User: What surface does the binder cover on this target, a bacterial dihydrofolate reductase?

Target: MRKVIVNIAVSLDGYIAHEDGNIDWLSMVEVPGEDYGYATFYDTIDTVVMGRKTYEKLLSFGIPYPHSQKQSYIISKTLSGSKNQSIVFFNGDVKTLVTDLKQLDGKDIFIDGGAQLVQSLLKEKLIDNIVISTIPVLLGGGIRLFNGELPFQKLQLLRTKSFDSGLVQFHYTLV

Starting binder: MTREERKKQIAELFQALMEEYPFLFMDLPNHLMDYNQDEIFEFMDHVLSGNLESEIEKGMSKENLEKMREFFLKVLEKKQ

Predicted structure:
Amino acid sequence: MRKVIVNIAVSLDGYIAHEDGNIDWLSMVEVPGEDYGYATFYDTIDTVVMGRKTYEKLLSFGIPYPHSQKQSYIISKTLSGSKNQSIVFFNGDVKTLVTDLKQLDGKDIFIDGGAQLVQSLLKEKLIDNIVISTIPVLLGGGIRLFNGELPFQKLQLLRTKSFDSGLVQFHYTLV
Amino acid sequence: MTREERKKQIAELFQALMEEYPFLFMDLPNHLMDYNQDEIFEFMDHVLSGNLESEIEKGMSKENLEKMREFFLKVLEKKQ
């Protein structure tokens, strides 16, 4: 059965973004030749699900859409239908979409955020794996991946790896 | 440098980050989610130009801003 996977970097104190738009902490762990398992992870998925704000942010960078080789579902309250062969706008219950995708043959499903989409799917118990890359910083504020409205959810550690950059990566399954 | 030239340079930087630093790029939209395009432009322009004082006044570390600037310029240089 296909797995629904969150893969995301966070500060040690639990933020995925600084409120001030500060992105200097992202570059702190970049080391030539080290991709923290990105290529291996990206080869395990064939489908990307993201919120409309995340999609629009990617377009605002002025670059080609980065997931053109995958099937993308963009969650939108106002748009529906195929934009092209690889991008579909979905105006429905995301729980239904993800449940249906899990019943199909294929590779795994990447939930590319934002935080609200991840939190929604966690509440519905539709996330199978969480890959967390902890960056060795305290941000002191910003956008949390996990808010105080999430239900109790036990995790089982599958593996962990620490890196010379100070990054520590945890692979969890939800139980 | 004109505003249009800077916009092109920023797009070139994002392209290079996607190609050469995909781990960082994967999470980049989350870091910029709450900032509109003009706010992103202003921040990137300050970092790339070396005019860091307004960002330091917002509470950002001068050392980290200088490291970020050096990193971004290095990424852009390799794009040539």
């Amino acid at each position: 059965m296909r797995k629904v996977i969150v893969n995301i970097a966070v500060s040690l104190d639990g933020y995925i973004a600084h409120e001030d738009g500060n992105i200097d902490w992202l570059s702190m762990v970049e080391v030539p030749g080290e991709d923290y398992g990105y290529a291996t992870f990206y080869d395990t998925i064939d489908t990307v699900v993201m919120g409309r704000k995340t999609y629009e942010k990617l377009l605002s960078f002025g670059i080609p859409y980065p997931h053109s080789q995958k099937q993308s579902y963009i969650i939108s309250k106002t748009l529906s239908g195929s934009k092209n062969q690889s991008i579909v706008f979905f105006n429905g219950d995301v729980k239904t979409l993800v449940t249906d995708l899990k019943q199909l043959d294929g590779k795994d499903i990447f939930i590319d955020g934002g935080a609200q989409l991840v939190q929604s799917l966690l509440k519905e118990k539709l996330i199978d794996n969480i890959v967390i890359s902890t960056i060795p910083v305290l941000l002191g504020g910003g956008i949390r991946l996990f808010n105080g409205e999430l239900p109790f959810q036990k995790l089982q550690l599958l593996r962990t790896k620490s890196f010379d950059s100070g990054l520590v990566q945890f692979h969890y399954t939800l139980v | 440098m004109t505003r249009e030239e800077r916009k092109k340079q920023i797009a070139e930087l994002f392209q290079a980050l996607m190609e050469e630093y995909p781990f960082l790029f994967m999470d980049l939209p989350n870091h910029l989610m709450d900032y509109n395009q003009d706010e992103i432009f202003e921040f990137m322009d300050h970092v790339l130009s070396g005019n860091l004082e307004s960002e330091i006044e917002k509470g950002m570390s001068k050392e980290n801003l200088e490291k970020m600037r050096e990193f971004f310029l290095k990424v852009l240089e390799k794009k040539q």

Advisor: The 80-residue minibinder covers a patch of helices and loops where hydrophobic and charged side chains mingle. All structures and outcomes here are model predictions, and experiments might show something different.

User: What happens with the binder swaps A to L at position 11 and F to H at position 14?

Advisor: In the first helix, A11 grazes target F61, G62 and I63, while F14 rests on target F61. The variant ranks far lower than the start. It has no reliable pose; leucine may crowd the site, or histidine may be too polar.

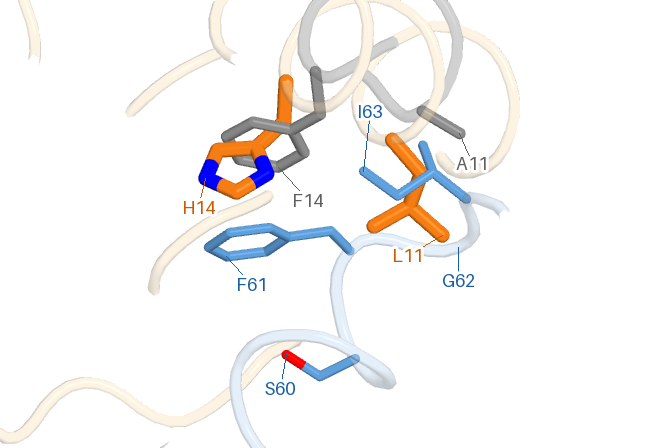
The swaps at 11 and 14 near target F61 and I63, with old side chains gray, new ones orange and target residues blue. Throughout, dashed lines are the polar contacts of just the one model drawn; the description keeps to bonds found in a majority of the models.

User: And F to T at 14, with P to W at 22?

Advisor: F14 meets target F61, and P22, in the second helix, meets target Y38. Predicted affinity is much lower, and the binder's placement is uncertain. Losing the phenyl ring or adding tryptophan's bulk could be responsible.

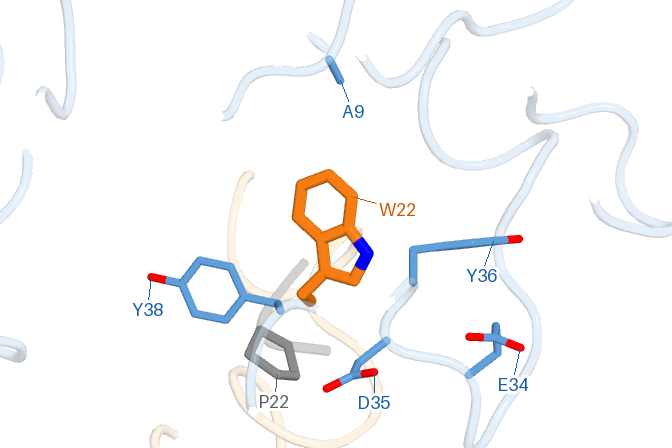
P to W at 22, near target Y36 and Y38.

User: What about L to S at 32 and F to D at 43?

Advisor: Both touch target I23; L32 also reaches target F61, and its backbone hydrogen-bonds to target K57. This variant underperforms badly in silico. No convincing complex emerges, plausibly because polar groups replace hydrophobic packing.

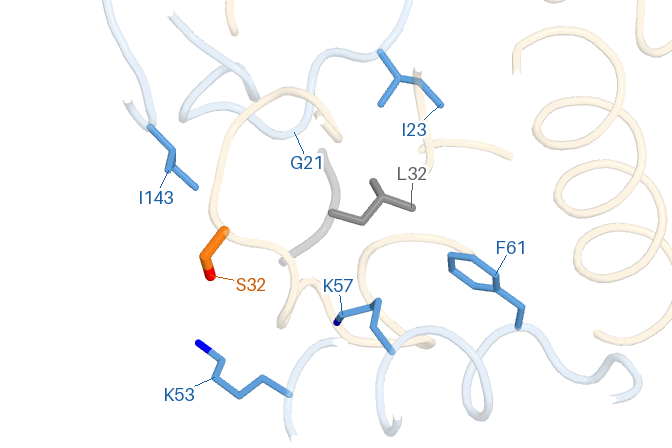
L to S at 32, near target I23, K57 and F61.

User: Y to F at 21, plus L to D at 24?

Advisor: Loop residue Y21 lies against target E30, and L24 against target L26 and E30. The pair ranks far lower. The pose is unresolved, though aspartate might be repelled by that glutamate.

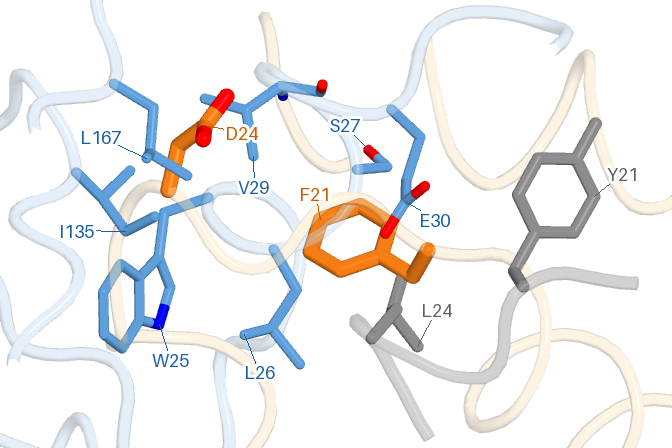
The swaps at 21 and 24, near target L26 and E30.

User: P to Y at 29 and N to D at 36?

Advisor: P29, in the second helix, touches target K57, L58 and F61; N36 has no lasting target contact. The variant ranks higher and becomes the incumbent. Y29 keeps those partners and adds target T54, hydrogen-bonding to its backbone, while D36 stays clear.

The pose also shifts: binder Q15, M18 and Y21 gain target P64, I63 and P32 respectively, while contacts with target P66, Y38 and S133 lapse. Fuller packing at 29 may help, but neither swap is isolated.

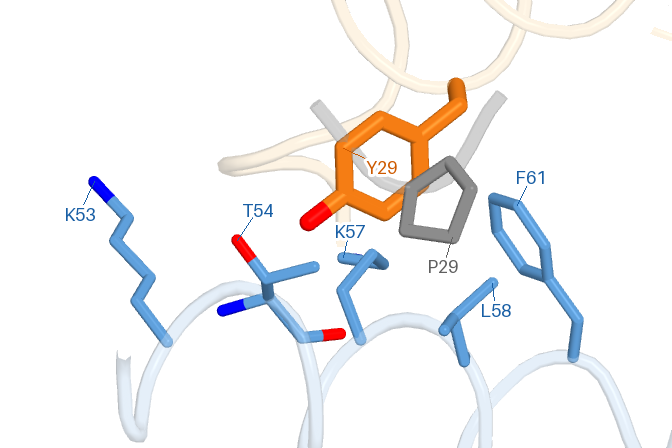
P to Y at 29, near target T54, K57, L58 and F61.

User: From there, P to A at 22 and N to L at 64?

Advisor: P22 now only brushes target E30. N64, in the fifth helix, hydrogen-bonds to target S27 and the target D24 backbone. Predicted affinity is far lower. There is no dependable pose, perhaps because leucine's side chain cannot form those bonds.

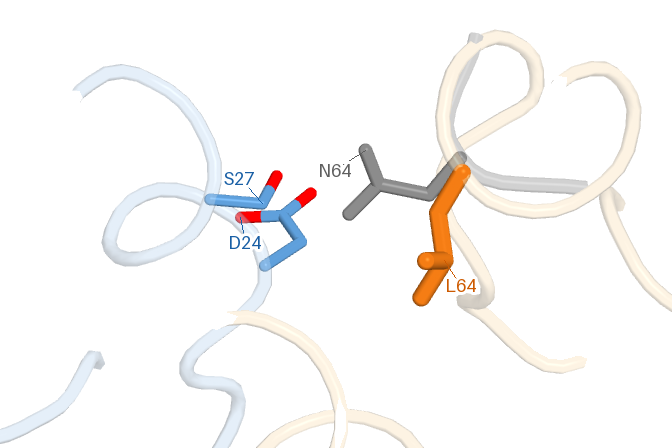
N to L at 64, near target D24 and S27.

User: A to V at 11, with F to M at 14?

Advisor: A11 sits against target G62, and F14 against target F61. The variant falls far below the incumbent in rank. Both contacts persist and M14 adds target I63, but binder F25 loses target L58 and F61, suggesting a disturbed hydrophobic cluster.

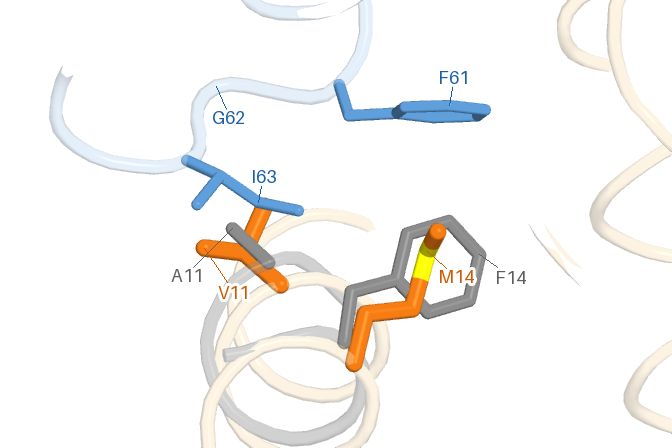
The swaps at 11 and 14, near target F61, G62 and I63.

User: How do L to Y at 32 and S to N at 61 fare?

Advisor: L32 touches target F61 and bonds through its backbone to target K57; loop residue S61 touches target D24. Together the swaps underperform in silico. N61 retains its partner, but Y32 keeps only the backbone bond. Binder Y29 loses target T54 and L58, and binder D27 its hydrogen bond to target D24. Tyrosine may fit poorly here.

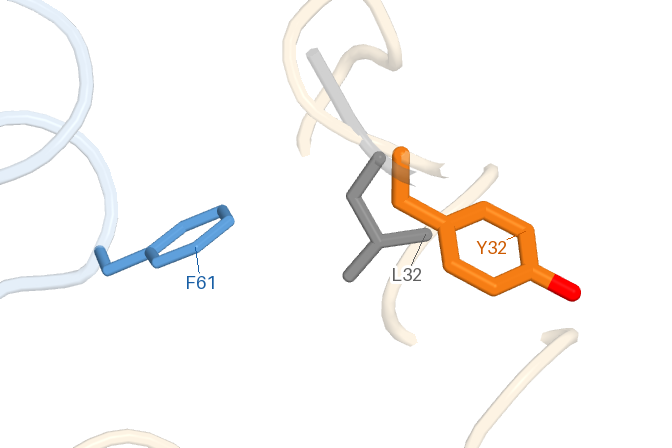
L to Y at 32, beside target F61.

User: F to L at 23 and D to Q at 27?

Advisor: In the second helix, F23 spans target L26, S27, V29, E30 and Y36, while D27 hydrogen-bonds to the target D24 backbone. Predicted affinity is lower. L23 gives up target S27 and Y36, and Q27 touches D24 without the bond, so either loss could matter.

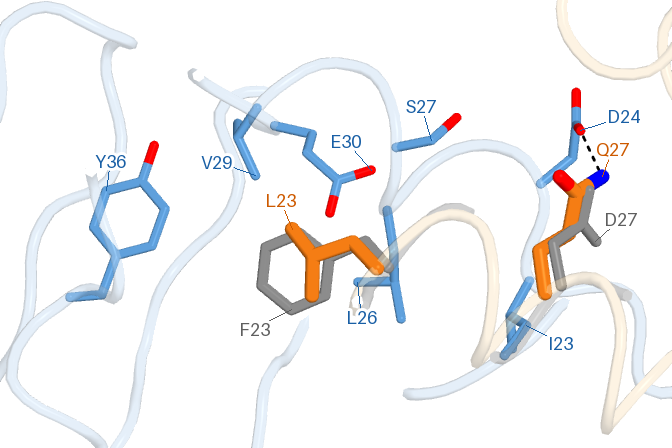
The swaps at 23 and 27, near target D24, L26, E30 and Y36.

User: Y to R at 21, with L to F at 32?

Advisor: Y21 lies across target E30 and P32, and L32 against target F61. This one ranks lower. F32 preserves leucine's contacts, and R21 forms a salt bridge with target E30 but leaves P32. Binder L24 also loses its backbone bond to E30, and binder F25 loses target L58, which may outweigh the bridge.

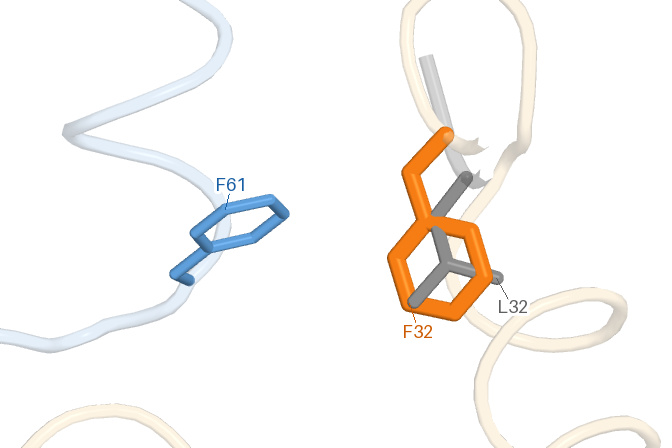
L to F at 32, beside target F61.

User: M to Q at 33 and K to N at 67?

Advisor: M33 lies along target K53 and K57, its backbone bonded to the latter; K67 skims target S27. The variant underperforms by a wide margin in silico. Its placement is unclear, but glutamine may suit the lysines' hydrocarbon stems less well than methionine.

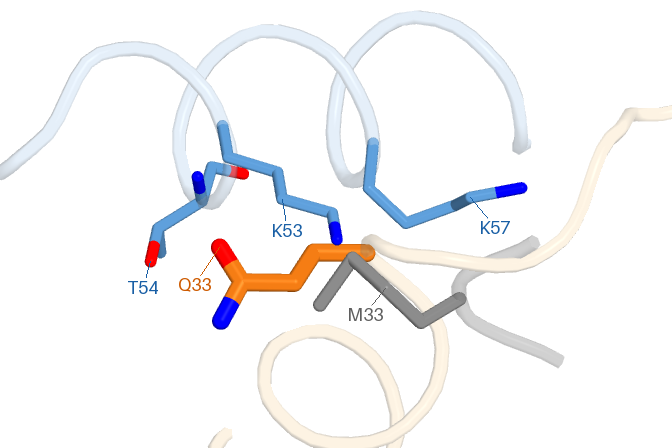
M to Q at 33, near target K53, T54 and K57.

User: D to R at 27, again with L to F at 32?

Advisor: D27 bonds to the target D24 backbone, and L32 meets target F61. Predicted affinity is much lower. F32 keeps its contacts, while R27 trades the backbone bond for salt bridges with target D24 and E30. Contacts rearrange elsewhere, with binder A11, Q15 and Y21 losing partners, so arginine may unsettle the fit despite its complementary charge.

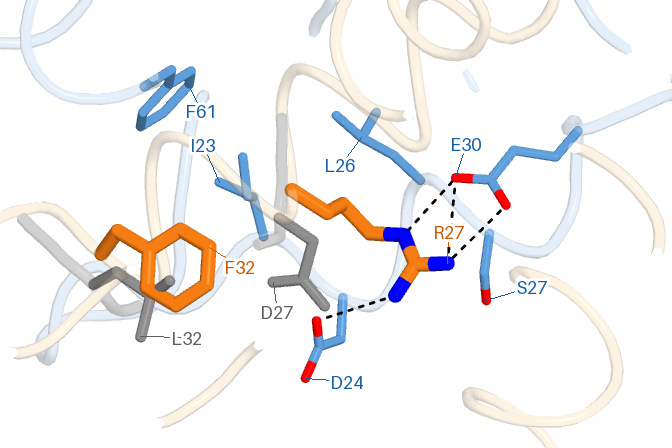
The swaps at 27 and 32, near target D24, E30 and F61.

User: M to V at 18 and M to E at 33?

Advisor: M18, in the first helix, reaches target I63, and M33 covers target K53 and K57. The result ranks lower. V18 has no stable contact, E33 keeps only the backbone bond to K57, and binder F25 loses target L58. Reduced hydrophobic packing is a likely cause.

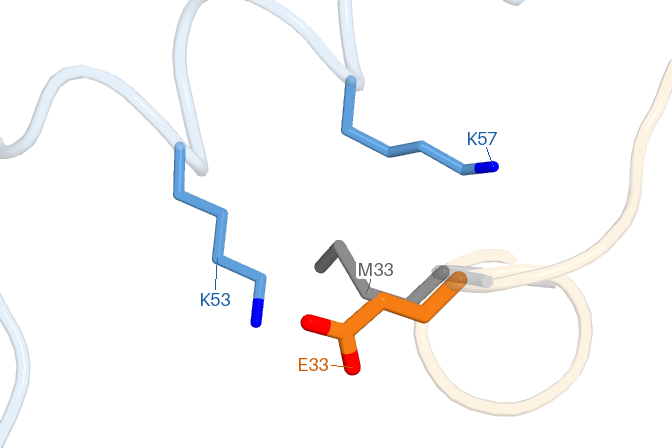
M to E at 33, near target K53 and K57.

User: Y to L at 29 and L to A at 65?

Advisor: Y29 touches target T54, K57, L58 and F61, bonding to the T54 backbone; L65 has no persistent target contact. The variant outperforms the incumbent in silico and replaces it. L29 keeps all but T54, and A65 stays off the target, so the hydrogen bond appears dispensable. Leucine may fit more comfortably, but the contacts alone don't explain the gain.

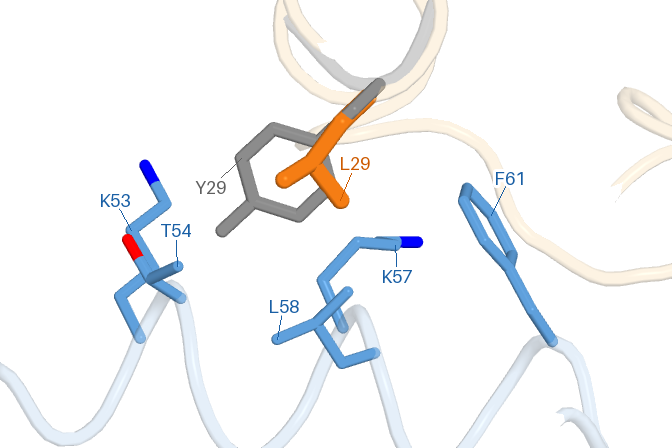
Y to L at 29, near target T54, K57, L58 and F61.

User: M to W at 18 and P to N at 22?

Advisor: M18 meets target I63, and P22 hardly reaches target E30. Predicted affinity is lower than the new incumbent's. W18 adds target P66 and N22 gains a backbone bond to target E30, leaving the decline unexplained by contacts.

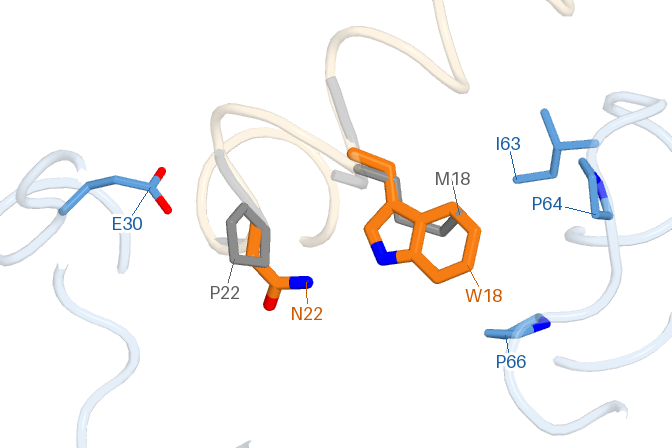
The swaps at 18 and 22, near target E30, I63 and P66.

User: F to W at 23 and L to M at 24?

Advisor: F23 covers target L26, S27, V29, E30 and Y36, and both residues bond through their backbones to target E30. The variant ranks lower. W23 exchanges target S27 for I135 and L167, while M24 picks up S27. Farther along, binder N30 loses target G21 and I23, and binder D34 its salt bridge with target K53. The larger ring may displace the helix.

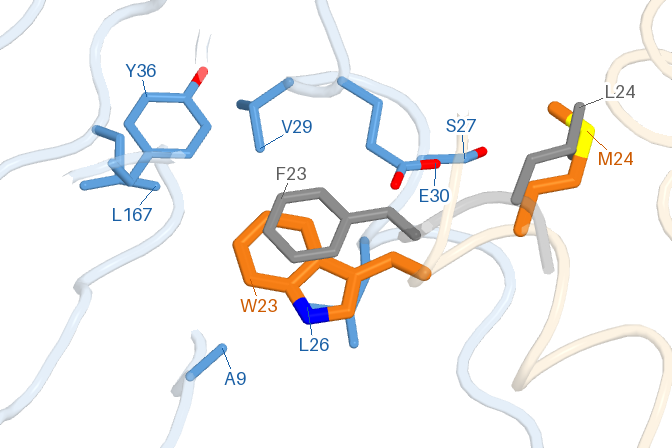
The swaps at 23 and 24, near target L26, S27, E30 and Y36.

User: Which design comes out best overall?

Advisor: The one carrying P to L at 29, N to D at 36 and L to A at 65. It ranks far higher than the start, with a confidently predicted interface.

Final binder: MTREERKKQIAELFQALMEEYPFLFMDLLNHLMDYDQDEIFEFMDHVLSGNLESEIEKGMSKENAEKMREFFLKVLEKKQ

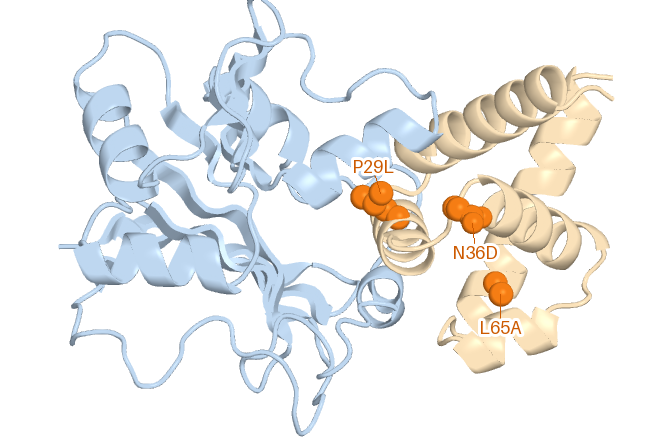
The final complex, with the target pale blue, the binder pale orange and the changed side chains as orange spheres.

User: So what does this target want from a binder?

Advisor: The predictions favor hydrophobic cover around target L58, F61 and I63, supplied by binder F14, M18, F25, L29 and L32. Nearby, they favor binder F23's medium-sized ring against target L26, V29 and Y36, Y21 over target P32, and M33 along target K53 and K57.

Polar anchors complete the modelled interface: short side chains at binder D27 and N64 bond to the target D24 backbone, binder N30 bonds to target G21, and binder D34 pairs with target K53.

Since the swaps come in pairs, single-position lessons are tentative. The predictions argue against polar replacements at binder positions 14, 24, 32 and 33, bulkier rings at 18, 23 and 32, and giving up packing or backbone bonds for a new salt bridge.